The target is outer membrane porin F from *Kordia*, and the sequence shown may be only one domain of it. The binder is a nanobody, a single antibody domain that usually makes most of its contacts through three loops, CDR1 to CDR3. Everything said here about structure or binding is computed; nothing has been measured.

Target sequence: MKKLNFILILSCFFFVGKVFSQDHSEKIDALAEQLKFKSSISLELKKESVDVLDTIANILKTTSYTYNIESHSGMRGKSSDNLIKTQKRAIIIKKALVKRGINPSRLNTVGFGETSPKTSMPNTRGRSWNERIELIKKE

Starting design: DVQLQESGGGLVQAGGSLRLSCAASGSLSSFDSVGWWRQAPGKEREFVARIYGGSTTRLADSVKGRFTISIDSAENTLALQMNRLKPEDTAVYYCFALGVNGYWGQGTQVTVSS

Folding the sequences together gives this model.
Amino acid sequence: MKKLNFILILSCFFFVGKVFSQDHSEKIDALAEQLKFKSSISLELKKESVDVLDTIANILKTTSYTYNIESHSGMRGKSSDNLIKTQKRAIIIKKALVKRGINPSRLNTVGFGETSPKTSMPNTRGRSWNERIELIKKE
Amino acid sequence: DVQLQESGGGLVQAGGSLRLSCAASGSLSSFDSVGWWRQAPGKEREFVARIYGGSTTRLADSVKGRFTISIDSAENTLALQMNRLKPEDTAVYYCFALGVNGYWGQGTQVTVSS
């Protein structure tokens, strides 16, 4: 009897979990905003990003959605250099999530360089609004 | 090294169409994104269109509704269909492929006469 009830609960949780996970976008957005590289030119993540990646990976394991890992840069430097840097950063985030158990087929990478700025508004806390990582759910 | 080779450029009247093609020496599906950039005389190279995330397309605002980007997997070519061309579209068009490394073609000239 307990096994049958446990299977029923797992089945219900699985369907309910898929419905609830569609609302995780705000939490993933907030977490992705905390992902930081050591400097504007670095390909090394800050140590604080490790815990953030753990949390993101745990959320991603609750669903089967595919995500685009978008990396963006500010306007400084040559456009072609920014394109390559942002692509490499996106790949680094993908590898980190794959290491945490996410299937690589669920994660696409795209470096935008500076071609998709968030806004021209100044960053009041020294954080660049345009230099960022985003995880965008694919439909 | 991956080599990219553009073709299909030329001279066309305003309102006309051209189809650009880019052949790659390696599989285009192995890259995280592929696309087209252009450079007009005296200007910096600017984004035109790309495919990423398997099948997601993005076009620059200046070409939306006029240009279409596609991949022919069987021929291993990237295409840019350019319709309702304007003199402002005059540029050298470059194919690019982006993965761990980035690769650019040599470019093909598109000239739109008024």

Residues are numbered sequentially along each chain as shown, not by an antibody numbering scheme.

In the starting model, the binder sits across a helix and a neighboring strand and loop of the target. The helix offers a largely greasy strip, Leu83, Ile84, Ile91 and Ile92, interrupted by the polar Gln87 and the charged Lys88. CDR3 of the binder lies here: its Phe96 packs against Leu83, and its Leu98 against Leu83, Ile84 and Gln87. On the strand and loop side, CDR2 takes over. Binder Tyr52 packs on target Val110 and Phe112, while the side chain of Arg50 hydrogen-bonds to the backbone of Gly111. Arg58 packs on Phe112 and hydrogen-bonds to the backbone of Thr115, and the backbone of Gly53 hydrogen-bonds to Lys138. Between the two regions, Asp32 in CDR1 hydrogen-bonds to Gln87 and Thr109. Framework residues Trp37, Phe47 and Trp104 fill in around Ser79, Ser80, Leu83 and Thr115.

Each variant below is compared with the parent sequence, meaning the best design up to that point.

## Valine 100 to tryptophan, glycine 102 to alanine

Note regarding valine 100 to tryptophan and glycine 102 to alanine: together they are predicted to improve affinity for the target, and the pair becomes the new parent sequence. Both positions are in CDR3. Val100 makes only marginal contact with target Lys88 and Ile91, whereas Trp100 packs on Lys88, Ile91 and Ile92. Gly102 has no steady partner; Ala102 packs on Ile84. A plausible reason is that the added nonpolar surface suits this greasy stretch of helix, but the two contributions cannot be separated.

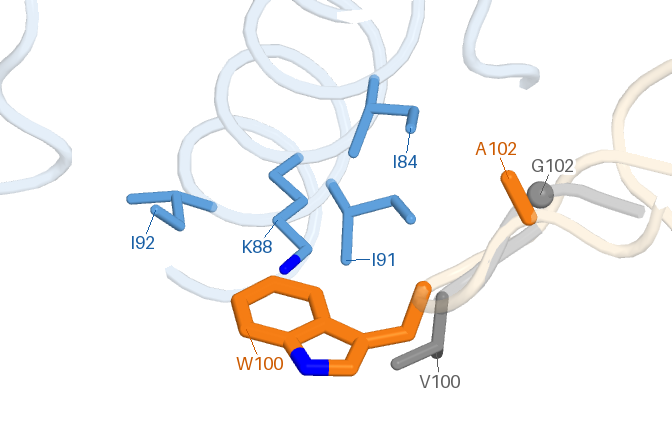
Valine 100 to tryptophan and glycine 102 to alanine, with the old side chains in gray, the new ones in orange, and target residues Ile84, Lys88, Ile91 and Ile92 in blue. Each close-up shows one of several predicted models, with close polar atoms joined by dashes; the discussion ignores those that don't recur across predictions.

## Arginine 58 to glutamine

The takeaway for arginine 58 to glutamine is that predicted binding improves, and the edit is carried forward. Position 58 lies in CDR2, beside target Phe112. Arginine packs on that ring and so does glutamine, while the neighboring Arg50 gains packing on Phe112 as well. The inference is that a shorter, uncharged polar side chain can hold this place without the cost of settling a positive charge against an aromatic ring and its surroundings.

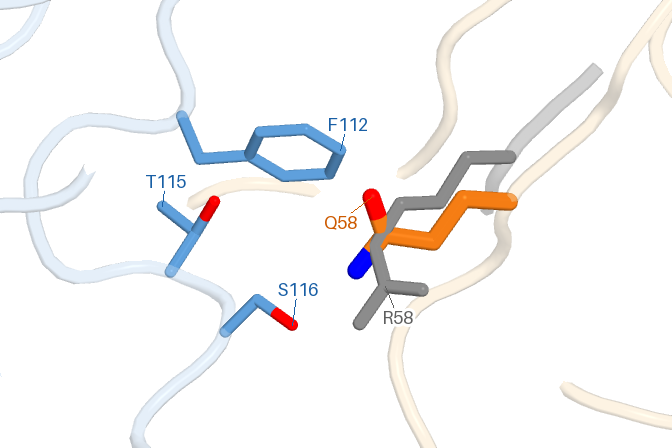
Arginine 58 to glutamine, shown with target residues Phe112, Thr115 and Ser116.

## Leucine 98 to methionine

Consider leucine 98 to methionine, which is predicted to improve binding and so enters the parent sequence. This CDR3 residue faces the target helix. Methionine packs on the same residues as leucine did, Leu83, Ile84 and Gln87, and the packing of Arg50 on Phe112 disappears. The contacts therefore do not explain the gain. At most, they show that a flexible, nonpolar side chain of similar size is accommodated here.

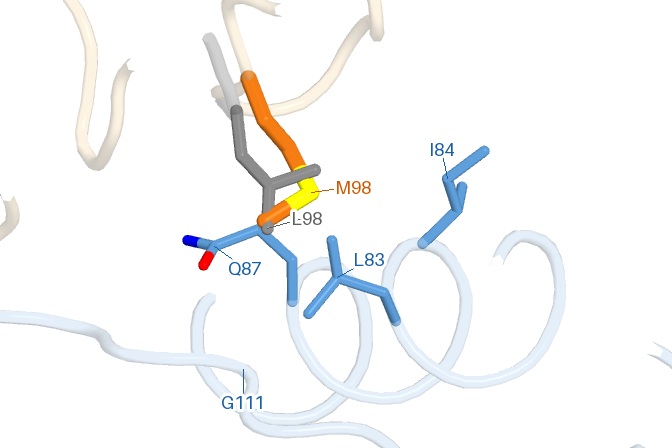
Leucine 98 to methionine, shown with target residues Leu83, Ile84, Gln87 and Gly111.

## Aspartate 32 to asparagine

Note regarding aspartate 32 to asparagine: it is predicted to weaken affinity for the target severely, and the parent sequence stands. In CDR1, Asp32 hydrogen-bonds to target Gln87 and Thr109 and packs on Gln87. Asn32 keeps all of this in the model. Elsewhere, Arg50 gains contacts with Phe112 and Thr115, while Gln58 loses its hydrogen bond to Thr115 and Trp100 its packing on Ile92. Since the two side chains are nearly the same size, the likeliest loss is the negative charge itself.

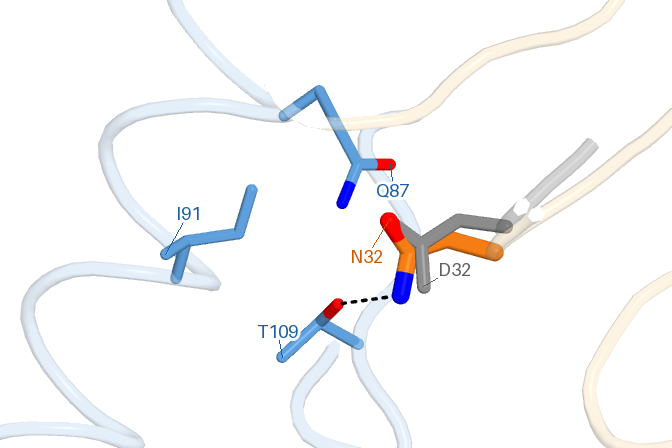
Aspartate 32 to asparagine, shown with target residues Gln87, Ile91 and Thr109.

## Aspartate 32 to glycine

The takeaway for aspartate 32 to glycine is that predicted binding deteriorates sharply; the edit is dropped. Here the side chain is removed altogether. The hydrogen bonds to Gln87 and Thr109 go, along with the packing on Gln87, leaving only a faint touch on Thr109. New hydrogen bonds from Arg50 to Thr115 and from Thr56 to Lys138 do not make up for it in the prediction. The inference is simple: glycine has neither the charge nor the polar group that aspartate brings.

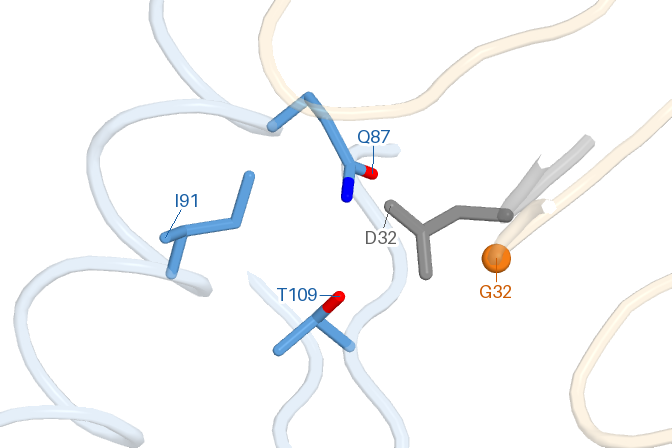
Aspartate 32 to glycine, shown with target residues Gln87, Ile91 and Thr109.

## Glutamine 58 to arginine, glycine 99 to valine

Consider glutamine 58 to arginine together with glycine 99 to valine, a pair predicted to worsen binding greatly. The parent sequence is kept. In CDR2, Arg58 still packs on Phe112 and adds Ser116, but the hydrogen bond that Gln58 made to Thr115 is gone. In CDR3, Val99 grazes Gln87 and Ile91 just as Gly99 did. Asp32 also loses its packing on Gln87, and Met98 its packing on Ile84. The restored positive charge at 58 may contribute, but this pair cannot show which edit does the harm.

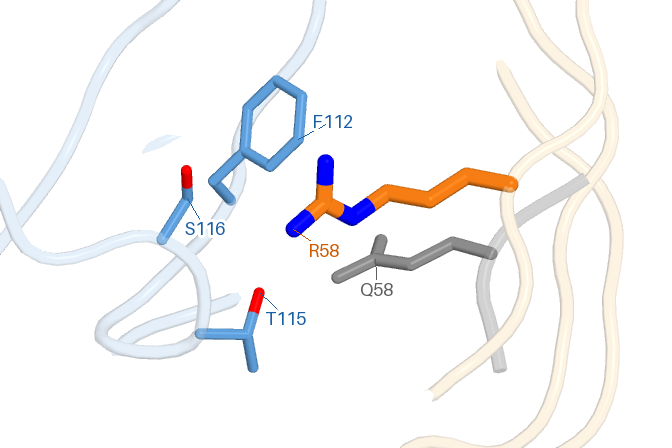
Glutamine 58 to arginine, from the variant that also carries glycine 99 to valine, shown with target residues Phe112, Thr115 and Ser116.

## Tyrosine 52 to valine, glycine 99 to leucine

Note regarding tyrosine 52 to valine with glycine 99 to leucine: the pair is predicted to weaken affinity for the target by a wide margin, and it is not retained. Tyr52, in CDR2, packs on both Val110 and Phe112; Val52 reaches only Val110. Leu99 makes no more of Gln87 and Ile91 than glycine did. Losing an aromatic ring beside Phe112 is a reasonable suspect, though the leucine in CDR3 could share the blame.

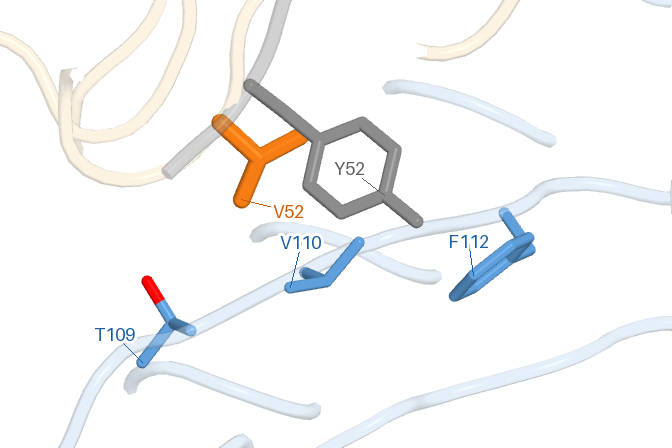
Tyrosine 52 to valine, from the variant that also carries glycine 99 to leucine, shown with target residues Thr109, Val110 and Phe112.

## Aspartate 32 to glutamate

The takeaway for aspartate 32 to glutamate is that predicted binding holds about steady. With no gain to justify a change, the parent sequence keeps its aspartate. Glu32 still packs on Gln87 and hydrogen-bonds to Thr109, but no longer hydrogen-bonds to Gln87. Glutamate is longer yet carries the same negative charge, which fits the inference that charge matters more at this position than the exact set of contacts.

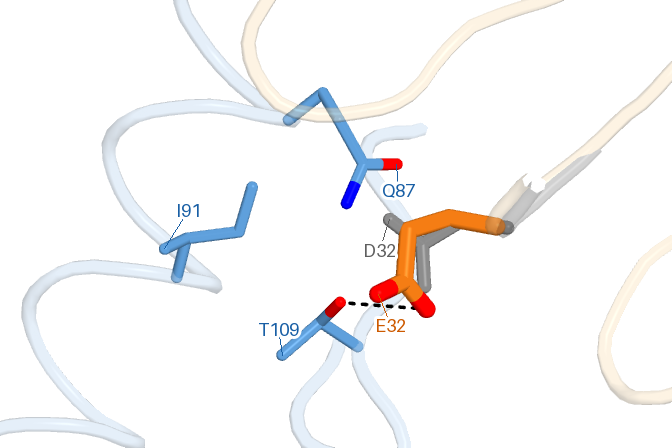
Aspartate 32 to glutamate, shown with target residues Gln87, Ile91 and Thr109.

## Methionine 98 to leucine, asparagine 101 to aspartate

Consider methionine 98 to leucine with asparagine 101 to aspartate, which together are predicted to improve binding. Both are carried into the parent sequence. Leu98 packs on Leu83, Ile84 and Gln87, exactly as Met98 did, and residue 101 has no steady target contact before or after. The first edit undoes a change that was itself predicted to help, so the aspartate is the likelier source of the gain, at least alongside leucine. The contacts offer no reason for it.

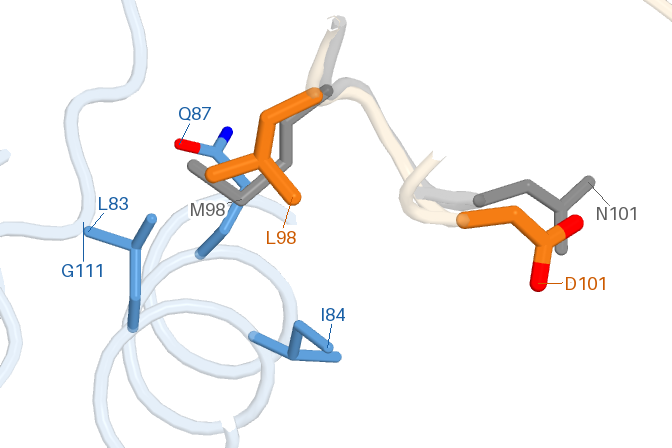
Methionine 98 to leucine and asparagine 101 to aspartate, shown with target residues Leu83, Ile84, Gln87 and Gly111.

## Tyrosine 52 to isoleucine, tryptophan 100 to isoleucine

Note regarding tyrosine 52 to isoleucine with tryptophan 100 to isoleucine: the pair is predicted to weaken affinity for the target drastically, and the parent sequence is unchanged. Tyr52 had packed on Val110 and Phe112, and Trp100 on Lys88, Ile91 and Ile92. With both replaced, the model no longer settles on a reliable placement, so the new contacts cannot be read. Isoleucine is greasy but not aromatic, which suggests that the rings matter, without showing which one matters more.

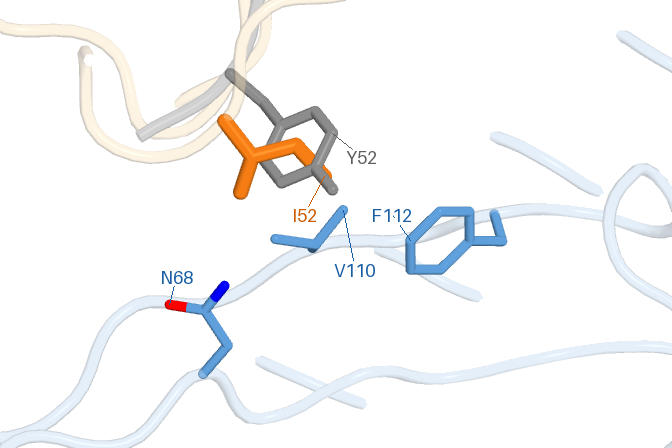
Tyrosine 52 to isoleucine, from the variant that also carries tryptophan 100 to isoleucine, shown with target residues Asn68, Val110 and Phe112.

## Arginine 50 to tyrosine, alanine 102 to arginine

The takeaway for arginine 50 to tyrosine with alanine 102 to arginine is that predicted binding deteriorates heavily, and neither edit is kept. Tyr50 packs on Leu83, Val110 and Phe112 but gives up the hydrogen bond from Arg50 to the backbone of Gly111. Arg102 trades packing on Ile84 for packing on Ser80 and a hydrogen bond to its backbone. Asp32 loses its hydrogen bond to Gln87, and Gln58 its bond to Thr115. New contacts evidently do not guarantee a better prediction; a charged residue replacing a small nonpolar one beside Ile84 may be part of the cost.

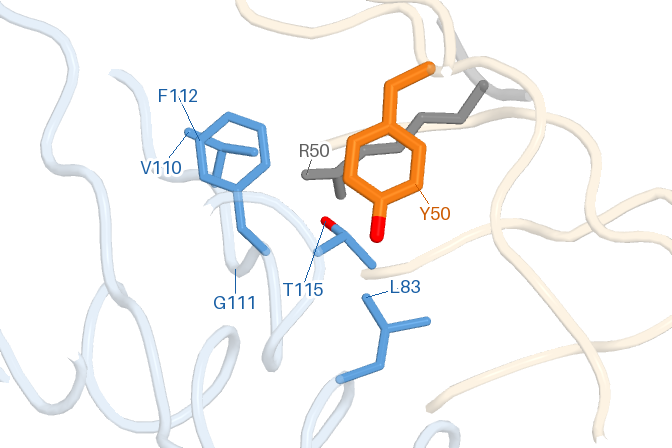
Arginine 50 to tyrosine, from the variant that also carries alanine 102 to arginine, shown with target residues Leu83, Val110, Gly111, Phe112 and Thr115.

## Leucine 98 to phenylalanine

Consider leucine 98 to phenylalanine, which is predicted to worsen binding greatly and is set aside. Leu98 packs on Leu83, Ile84 and Gln87; Phe98 keeps only Gln87, and the whole binder shifts on the target. Asp32 leaves Gln87 to form a salt bridge with Lys94, and Trp100 now packs on Lys95. Leucine and methionine both fit this position, so the likely problem is the bulk of the rigid ring.

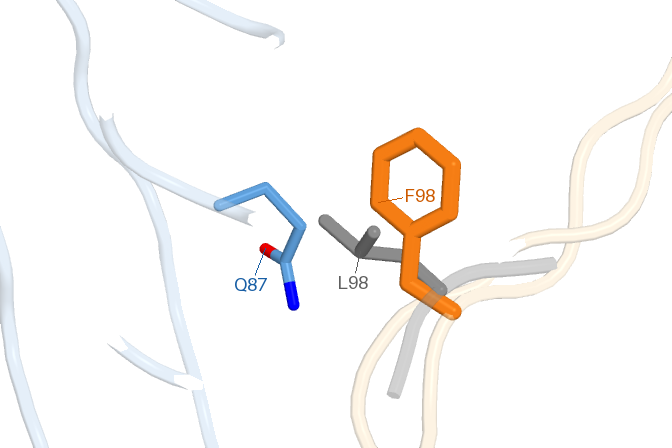
Leucine 98 to phenylalanine, with the old binder laid onto the new pose and target residue Gln87 drawn.

## Glutamine 58 to arginine, tryptophan 100 to valine

Note regarding glutamine 58 to arginine with tryptophan 100 to valine: the pair is predicted to weaken affinity for the target very strongly, and the parent sequence remains. It reverses two earlier changes at once. Gln58 had packed on Phe112 and hydrogen-bonded to Thr115, while Trp100 had covered Lys88, Ile91 and Ile92. The model gives no dependable placement for the variant, so its contacts cannot be compared. Valine's much smaller nonpolar surface is one likely factor, but the arginine is not excluded.

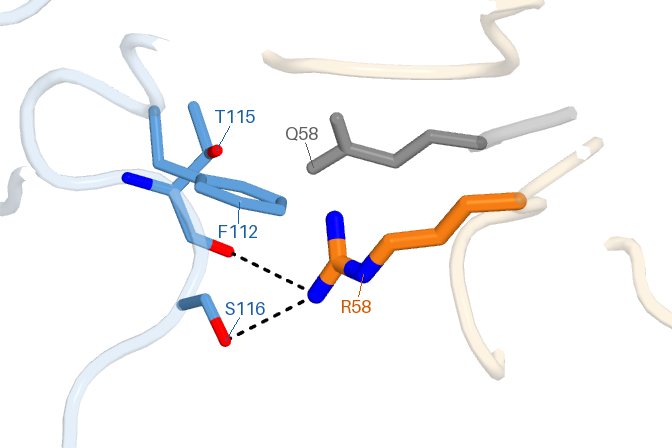
Glutamine 58 to arginine, from the variant that also carries tryptophan 100 to valine, shown with target residues Phe112, Thr115 and Ser116.

## Glutamine 58 to leucine

The takeaway for glutamine 58 to leucine is that predicted binding deteriorates, plainly though not drastically. The parent sequence keeps glutamine. Leu58 still packs on Phe112, but the hydrogen bond to Thr115 is lost, and so is the packing of framework Phe47 on Thr115. Leucine is close to glutamine in size but cannot hydrogen-bond through its side chain, so the missing polar group is the probable reason.

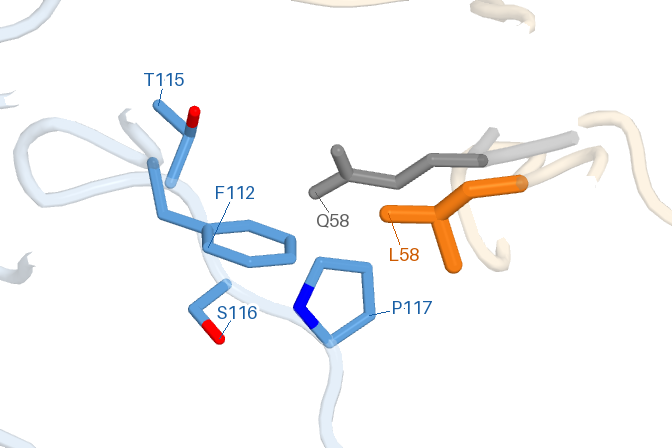
Glutamine 58 to leucine, shown with target residues Phe112, Thr115, Ser116 and Pro117.

## Arginine 50 to glutamate

Consider arginine 50 to glutamate, which is predicted to worsen binding severely; the edit is rejected. Arg50 reaches across from CDR2 to hydrogen-bond to the backbone of Gly111. Glutamate reverses the charge, and the model loses any trustworthy placement of the binder, so no replacement contact can be described. The inference is that a negative charge is poorly tolerated here.

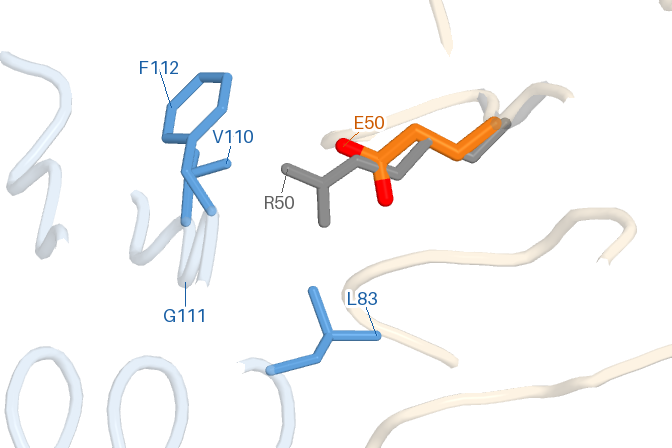
Arginine 50 to glutamate, with the variant laid onto the earlier design's pose and target residues Leu83, Val110, Gly111 and Phe112 drawn.

## Aspartate 32 to valine

Note regarding aspartate 32 to valine: it is predicted to weaken affinity for the target severely, and aspartate stays. Val32 still packs on Gln87, but the hydrogen bonds to Gln87 and Thr109 are gone. Packing alone is apparently not enough at this position. Valine offers neither charge nor polarity, in line with the large predicted losses for asparagine and glycine and the near-neutral result for glutamate.

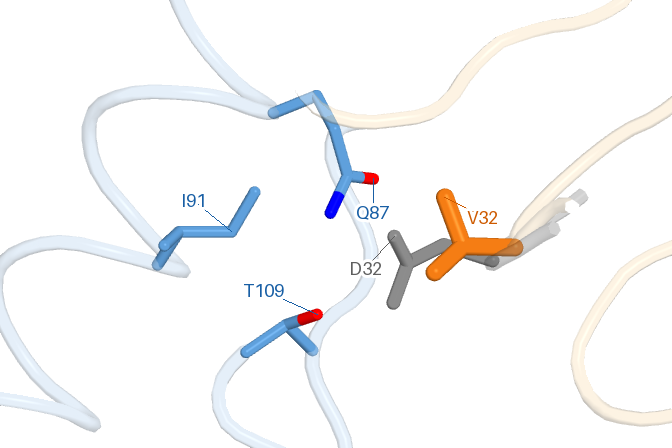
Aspartate 32 to valine, shown with target residues Gln87, Ile91 and Thr109.

## Glutamine 58 to arginine

The takeaway for glutamine 58 to arginine, now tried by itself, is that predicted binding deteriorates greatly, and the parent sequence keeps glutamine. Arg58 packs on Phe112 and hydrogen-bonds to the backbone of Thr115, so the local contacts look sound. The losses lie elsewhere: Asp32 no longer hydrogen-bonds to Gln87, and Tyr52 no longer packs on Phe112. The added positive charge may disturb its surroundings. This variant also shows that arginine 58 is enough to cause a large predicted loss without any partner edit.

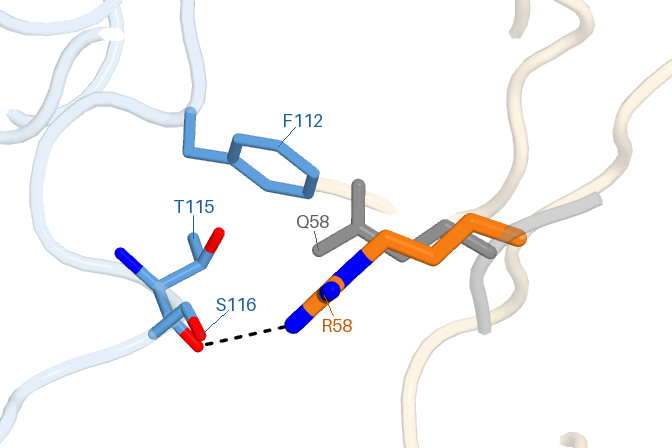
Glutamine 58 to arginine as a single edit, shown with target residues Phe112, Thr115 and Ser116.

## The resulting design

The best design overall is the parent sequence left by the paired edit at positions 98 and 101. It differs from the starting design by glutamine 58, tryptophan 100, aspartate 101 and alanine 102, with leucine back at 98. It is predicted to bind far better than the start, and its modelled interface is confident.

Final design: DVQLQESGGGLVQAGGSLRLSCAASGSLSSFDSVGWWRQAPGKEREFVARIYGGSTTQLADSVKGRFTISIDSAENTLALQMNRLKPEDTAVYYCFALGWDAYWGQGTQVTVSS

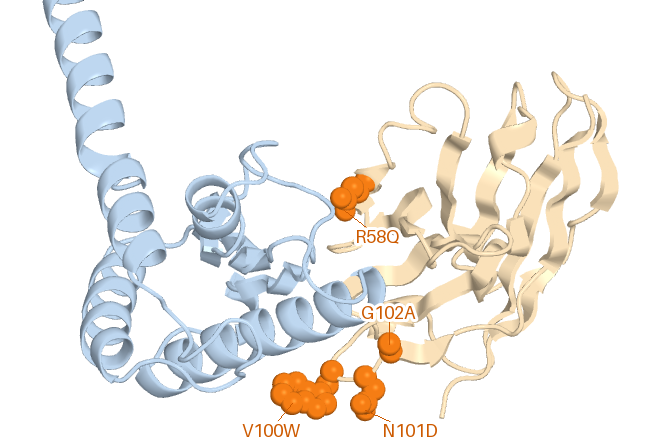
The whole final complex, with the target in pale blue, the binder in pale orange, and the side chains that differ from the start as orange spheres.

## What this target wants from a binder

For the helix, the predictions favor nonpolar side chains of the right size. Binder position 98 accepts leucine or methionine against Leu83, Ile84 and Gln87, but not phenylalanine. Position 100 appears to want tryptophan over Lys88, Ile91 and Ile92, and position 102 a small alanine near Ile84, although both were only ever changed alongside other edits. Aspartate at 101 seems helpful for reasons the contacts do not reveal.

Between helix and strand, position 32 calls for a negative charge near Gln87 and Thr109. Aspartate and glutamate serve about equally, while asparagine, glycine and valine are all predicted to be costly.

Around Phe112 and Thr115, position 58 favors glutamine, which is neutral and polar; leucine is worse, and arginine much worse. Arginine at 50, bonded to the backbone of Gly111, is best left alone: glutamate is strongly disfavored, and tyrosine failed to help in a paired variant. Tyrosine at 52 also looks worth keeping beside Val110 and Phe112, though its replacements were never tested singly.

The broader caution is that preserved or added contacts do not ensure a better prediction. Charge and size need checking as well.